Biochemist: The target is a bacterial DUF4287 domain-containing protein: MSFQAYLNTIKSKTGKGPQDFRKQAEEKGLTQNGELKSSTKAGDIVKWLKDDYELGHGHAMAIYALLKGIKNEDSE

The starting nanobody, numbered sequentially along its chain, is: EVQLQASGGGFVQPGGSLRLSCAASGATVSTYNNGWFRQAPGKEREFVSAIYSDGDDSHYYADSVKGRFTISRDNSKNTVYLQMNSLRAEDTATYYCAWWGEGDVDGELGYWGQGTQVTVSS

Computed backbone of the complex, before any changes:
């Protein structure tokens, strides 16, 4: 499954896109100035997205990659 | 080449315990995220547990196994373990270990072992 396929499924299930998750991560104190805090662990992101959106682990890891800056809206 | 060898499955009664092992060659376990997934017949593969390569080796468990399963890693043996206690019939599945890099999502660019069967029945 491509990264775009993960984002499409996330959008379909949650109605939210990359900028929404970046905004929410900042509001929750998981990121600062658009970057993951050193205190934020992958498990924190997985738990947040499971709790708030019922996202599965693979989709949550896709958002983690997005917030880490390793992937973006143009990633394949 | 990276090879993952999962083992430790078997037949066990409800309430019993098993310990799964995932030994690796060709790669260093601590540089990857390491995880366990399972698939019961007729169901999609589901996440069980992971150790993340996030600086503190944080651990995460699916709600269905939290408190009963423990993931661990022995870097000197290049091996990841899943200790399964208080097993239930619904834990019956083929269990897979997987390793994936920081930029990868699970199941896309990772390394997967062959499965080991766990059967829990009275």
């Amino acid at each position: 499954m491509s990264f775009q396929a993960y984002l499409n499924t996330i959008k379909s299930k949650t109605g939210k896109g990359p900028q929404d998750f970046r905004k929410q991560a900042e509001e929750k104190g998981l990121t600062q100035n658009g970057e993951l805090k050193s205190s934020t662990k992958a498990g924190d992101i997985v738990k947040w997205l499971k709790d708030d959106y019922e996202l599965g682990h693979g989709h949550a890891m896709a958002i983690y990659a997005l917030l880490k800056g390793i992937k973006n809206e143009d990633s394949e | 080449e990276v090879q993952l060898q999962a083992s430790g499955g078997g037949f066990v009664q409800p309430g019993g315990s098993l310990r799964l092992s995932c030994a690796a060659s060709g790669a260093t376990v601590s540089t990857y995220n390491n995880g366990w997934f399972r698939q019961a017949p007729g169901k999609e593969r589901e996440f069980v547990s992971a150790i993340y390569s996030d600086g503190d080796d944080s651990h995460y468990y699916a709600d269905s196994v939290k408190g009963r399963f423990t993931i661990s890693r022995d870097n000197s043996k290049n091996t990841v373990y899943l200790q399964m206690n208080s097993l239930r019939a619904e834990d019956t599945a083929t269990y897979y270990c997987a390793w994936w890099g920081e930029g990868d999502v699970d199941g896309e660019l990772g390394y997967w072992g062959q499965g080991t069967q766990v059967t829990v029945s009275s």

Structural biologist: All structures and outcomes here are model predictions, untested by experiment.

Biochemist: What do G103→Y and V105→F do in the nanobody's CDR3?

Structural biologist: The mutant ranks lower than the start. Neither has a reliable pose, so contacts cannot explain the difference.

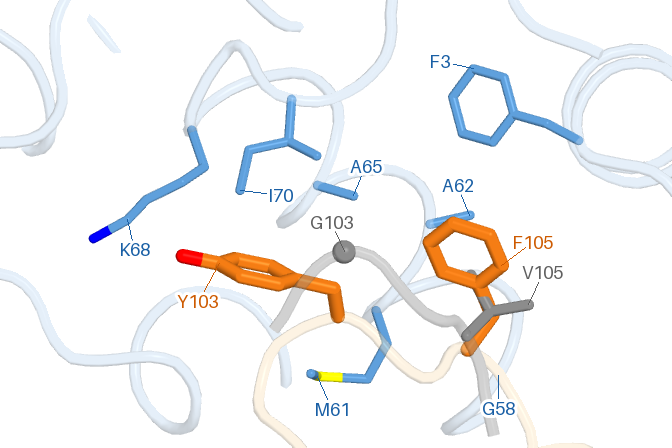
G103→Y and V105→F with target F3, M61 and A65; old side chains are gray, new ones orange and target residues blue. Here and below, any dashes link polar atoms that lie close in one sampled model; the text counts only contacts that most of the models share.

Biochemist: And G103→S with D106→E, in the same loop?

Structural biologist: Computed binding goes down. Adding a hydroxyl and lengthening an acidic side chain still leaves the nanobody's placement uncertain.

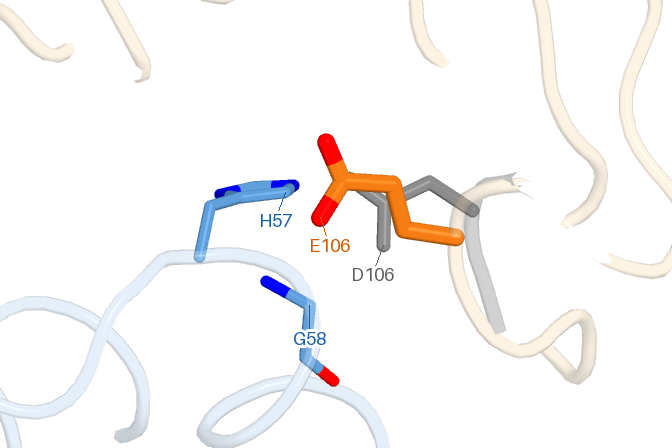
D106→E with target H57 and G58.

Biochemist: What about Y52→F in CDR2 with V105→M?

Structural biologist: This pair is predicted to be harmful. It removes a hydroxyl and introduces a flexible hydrophobic chain, but there is no dependable interface to interpret. The start remains the best design so far.

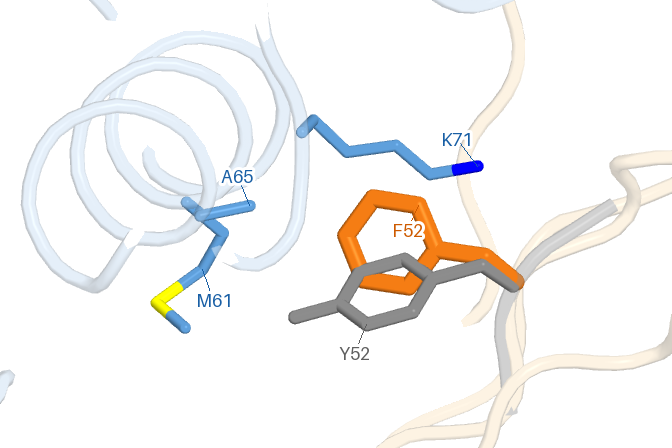
Y52→F in an overlay with target M61, A65 and K71.

Biochemist: How does G103→T with V105→F fare?

Structural biologist: It ranks far higher and becomes the best design so far, with both swaps kept. A defined pose appears: T103 rests against target K71, while F105 nestles among target F3, Y6, G58, M61, A62, A65 and K71. That largely hydrophobic patch plausibly suits a phenyl ring. Yet the first mutant also has F105, with tyrosine at 103, so the neighbor matters.

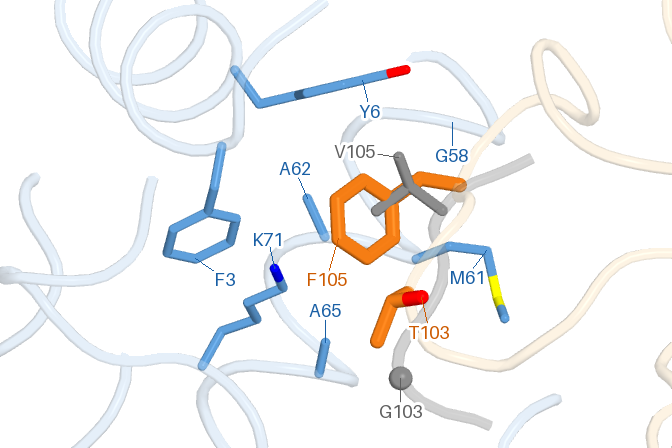
G103→T and V105→F with target F3, Y6, M61, A62 and K71.

Biochemist: From there, what about H59→D in CDR2 and F105→I?

Structural biologist: The mutant is predicted to bind more weakly, and its pose becomes uncertain. H59 only grazes target G43, whereas F105 covers the hydrophobic patch. Branched isoleucine may fill that space less well, though the new charge could also contribute.

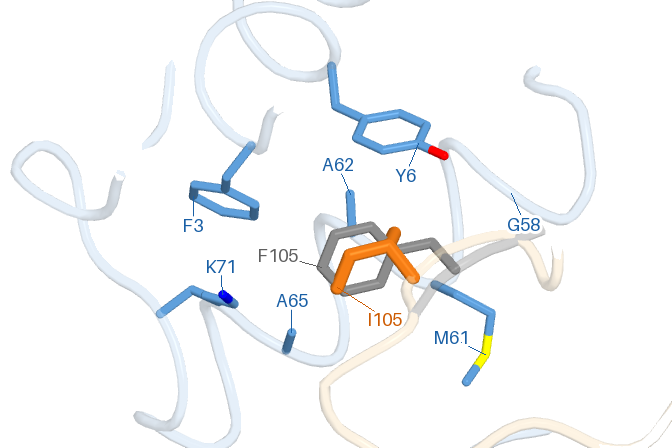
F105→I with target F3, Y6, M61 and A62.

Biochemist: And T103→Y with E108→D, both in CDR3?

Structural biologist: Computed binding falls sharply, leaving no trustworthy pose. Tyrosine may be too bulky where threonine meets target K71. The shorter aspartate might also miss the hydrogen bond E108 makes to the backbone of target M1.

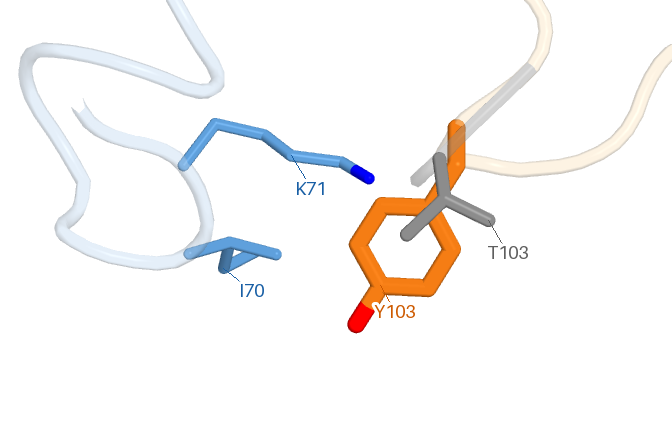
T103→Y with target I70 and K71.

Biochemist: What happens with S58→D in CDR2 and E102→T in CDR3?

Structural biologist: They are predicted to impair binding severely, and the docking becomes unreliable. The nanobody's S58 lies against target K41 and hydrogen-bonds to the G43 backbone, while E102 contacts target I70 and forms a salt bridge with K68. Threonine cannot supply that charge, and aspartate may fit serine's niche poorly. Either could be responsible.

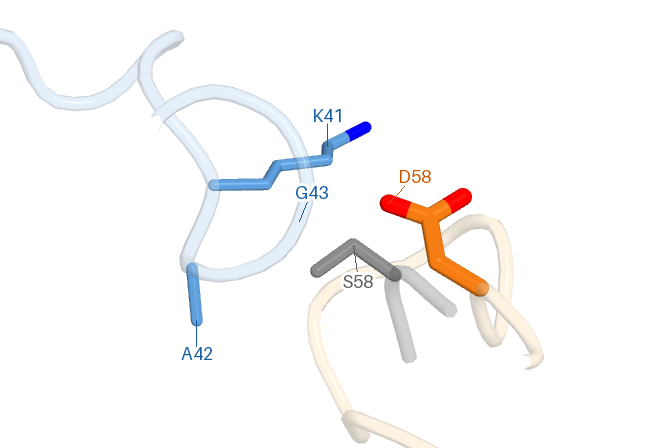
S58→D with target K41, A42 and G43.

Biochemist: How about D56→P in CDR2 with L109→F in CDR3?

Structural biologist: This mutant ranks higher, and both swaps carry forward. P56 gives up the aspartate's contact with target K41, and F109 brushes target M1, where leucine has no consistent partner. The nanobody's D54 gains a hydrogen bond from its backbone to K41, although close contacts between D54 and target A42, and between T103 and target K71, are lost. Proline may steady CDR2, but the two swaps' contributions cannot be separated.

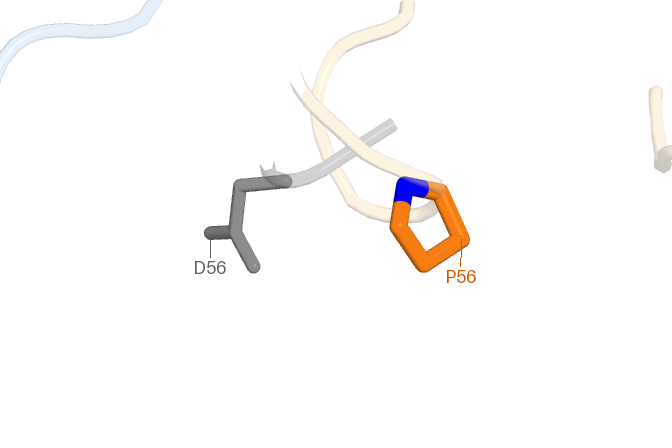
D56→P in an overlay, with no target residue near enough to draw.

Biochemist: What does G107→A do alone in CDR3?

Structural biologist: It is predicted to improve binding greatly, giving a new best design so far. Neither residue makes steady contact with the target, but the surroundings shift. E102 settles against target K68, D106 against Y6 and F109 against M1. Meanwhile, Y52 loses its packing with target H57, and F105 with G58 and M61. I infer that alanine, being less flexible than glycine, favors a useful loop shape.

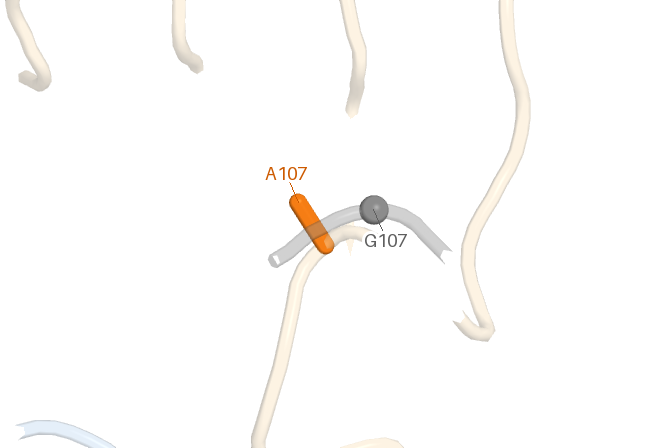
G107→A, with no target residue near enough to draw.

Biochemist: And D54→W in CDR2 with T103→F?

Structural biologist: The mutant ranks far lower, with no clear pose. D54 sits against target K41 and hydrogen-bonds to both it and the A42 backbone, an arrangement tryptophan could disrupt. T103 only skims target I70 and K71, but phenylalanine might crowd that spot, as tyrosine may.

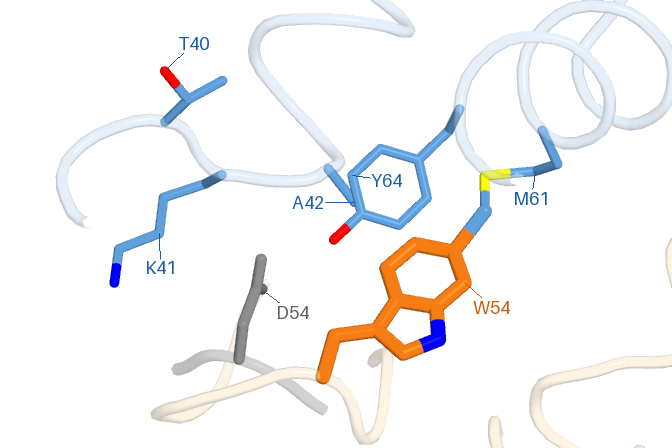
D54→W with target T40, K41 and A42.

Biochemist: What about Y52→W with F105→Y?

Structural biologist: Computed binding drops steeply, and the pose is no longer dependable. Y52 lies against target A42, G43 and M61 and hydrogen-bonds to H57, a geometry the larger tryptophan may not reproduce. F105 now meets target F3, Y6, A62 and K71, where an added hydroxyl could be costly to bury. The blame cannot be assigned to either alone.

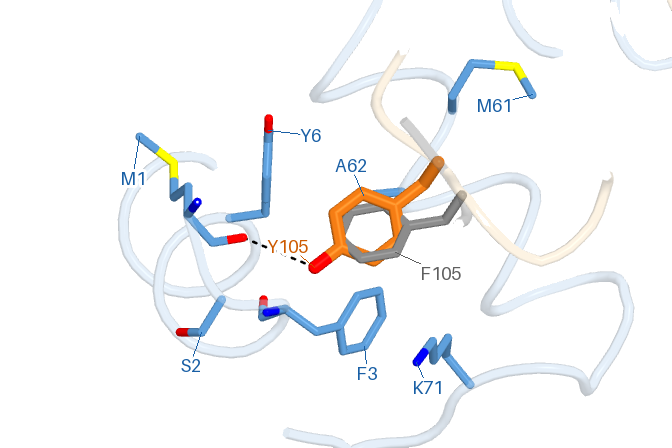
F105→Y with target F3, Y6, A62 and K71.

Biochemist: How do D54→H and D106→S fare?

Structural biologist: They are predicted to be very harmful, leaving the placement unresolved. Both remove a carboxylate from the interface: D54 beside target K41 and A42, and D106, which contacts target Y6 and G58 and hydrogen-bonds to Y6. Histidine may be too large for the first site, and serine too short for the second.

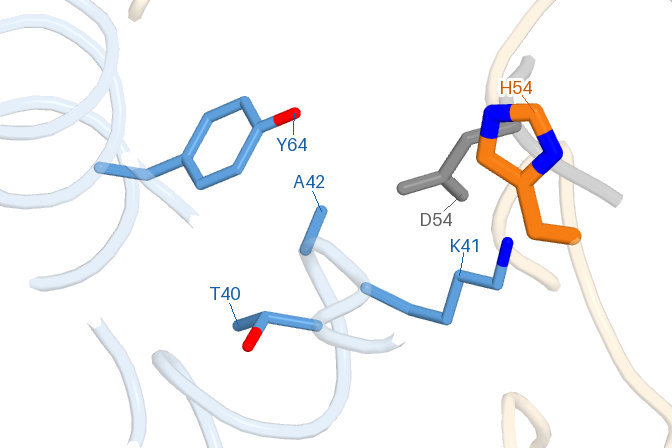
D54→H with target T40, K41 and A42.

Biochemist: And D54→L by itself?

Structural biologist: It is predicted to bind far more weakly, again without a reliable pose. Here the loss belongs to one position. Leucine branches like aspartate, but its side chain can neither hydrogen-bond to the target's A42 backbone nor complement the charge of K41. A compact, acidic group seems important, which also fits the tryptophan and histidine mutants.

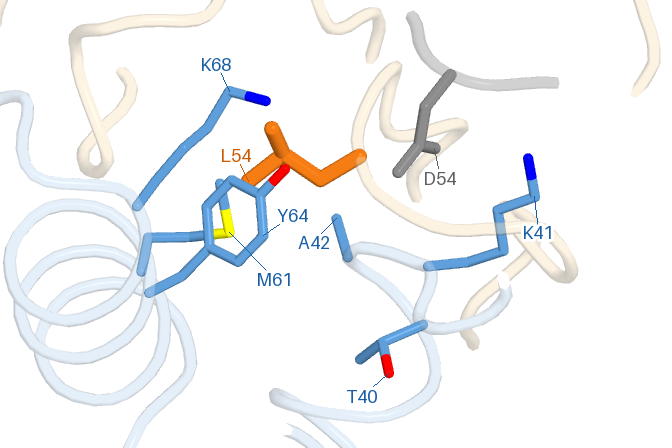
D54→L in an overlay with target T40, K41 and A42.

Biochemist: What about S58→Y and H59→R, side by side in CDR2?

Structural biologist: Computed binding goes down a long way, and no firm pose remains. The nanobody's S58 now hydrogen-bonds to the backbone at target A42 and G43, an approach probably too close for tyrosine. H59 makes only glancing contact with G43, but arginine could add repulsion near this lysine-rich stretch.

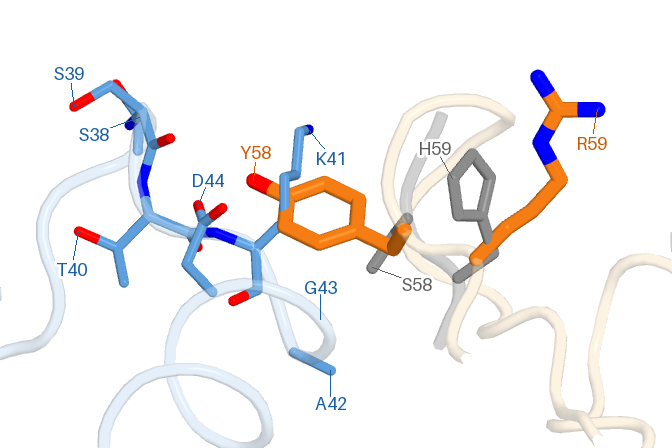
S58→Y and H59→R in an overlay with target K41, A42 and G43.

Biochemist: And T31→S in CDR1 with T103→G?

Structural biologist: The pair is predicted to be harmless, ranking about the same, and is not carried forward. Neither residue at 31 engages the target consistently, and glycine at 103 grazes target I70 and K71 as threonine does. Threonine therefore looks dispensable at this stage, and staying small may matter more.

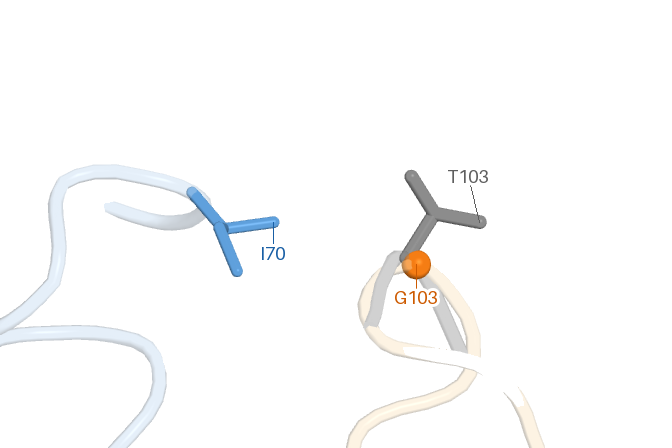
T103→G with target I70.

Biochemist: What do S58→W and D106→E do?

Structural biologist: The mutant ranks much lower, and its pose is uncertain. Tryptophan probably crowds the target backbone at A42 and G43. Glutamate keeps the charge of D106, but its extra length may spoil the hydrogen bond to target Y6. Neither effect is isolated.

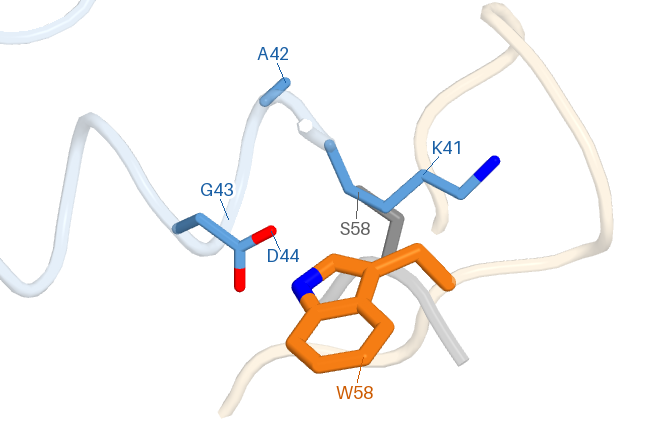
S58→W with target K41, A42 and G43.

Biochemist: Which design comes out best overall?

Structural biologist: The one carrying D56→P, G103→T, V105→F, G107→A and L109→F. It ranks far above the start and has a confidently predicted interface.

Its sequence is: EVQLQASGGGFVQPGGSLRLSCAASGATVSTYNNGWFRQAPGKEREFVSAIYSDGPDSHYYADSVKGRFTISRDNSKNTVYLQMNSLRAEDTATYYCAWWGETDFDAEFGYWGQGTQVTVSS

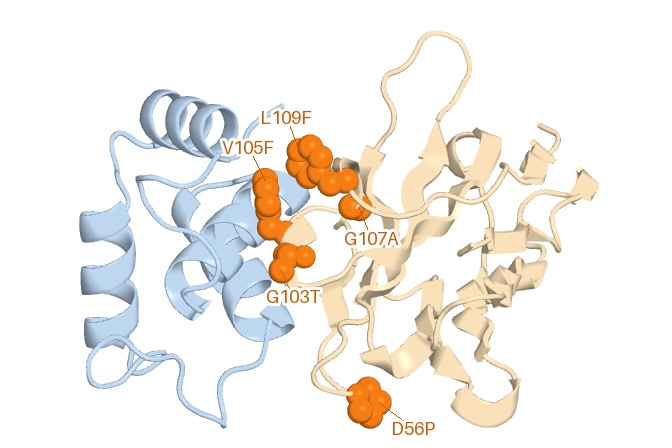
The final complex, with the target pale blue, the nanobody pale orange and side chains that differ from the start as orange spheres.

Biochemist: So what does this target want from a binder?

Structural biologist: The predictions favor aromatic rings on its helical surface. In CDR3, F105 covers the patch around target F3, Y6 and A62, F109 meets M1 and Y6, and W100 meets H57 and M61. From the framework, F47 rests on target H57 and Y60 on V46, K47 and K50, although no mutant probes those two or W100.

They also favor precisely placed polar groups: D54 and a small S58 at target K41 to G43, Y52 hydrogen-bonding to H57, E102 pairing with K68, and D106 bonding to Y6. Alanine at 107 seems to help by shaping the loop, and proline at 56 may do likewise.

The changes to avoid are bulky residues at nanobody positions 58 and 103, replacing F105, and losing the acids at 54, 102 and 106. That case is firmest for D54, since the rest comes from paired swaps.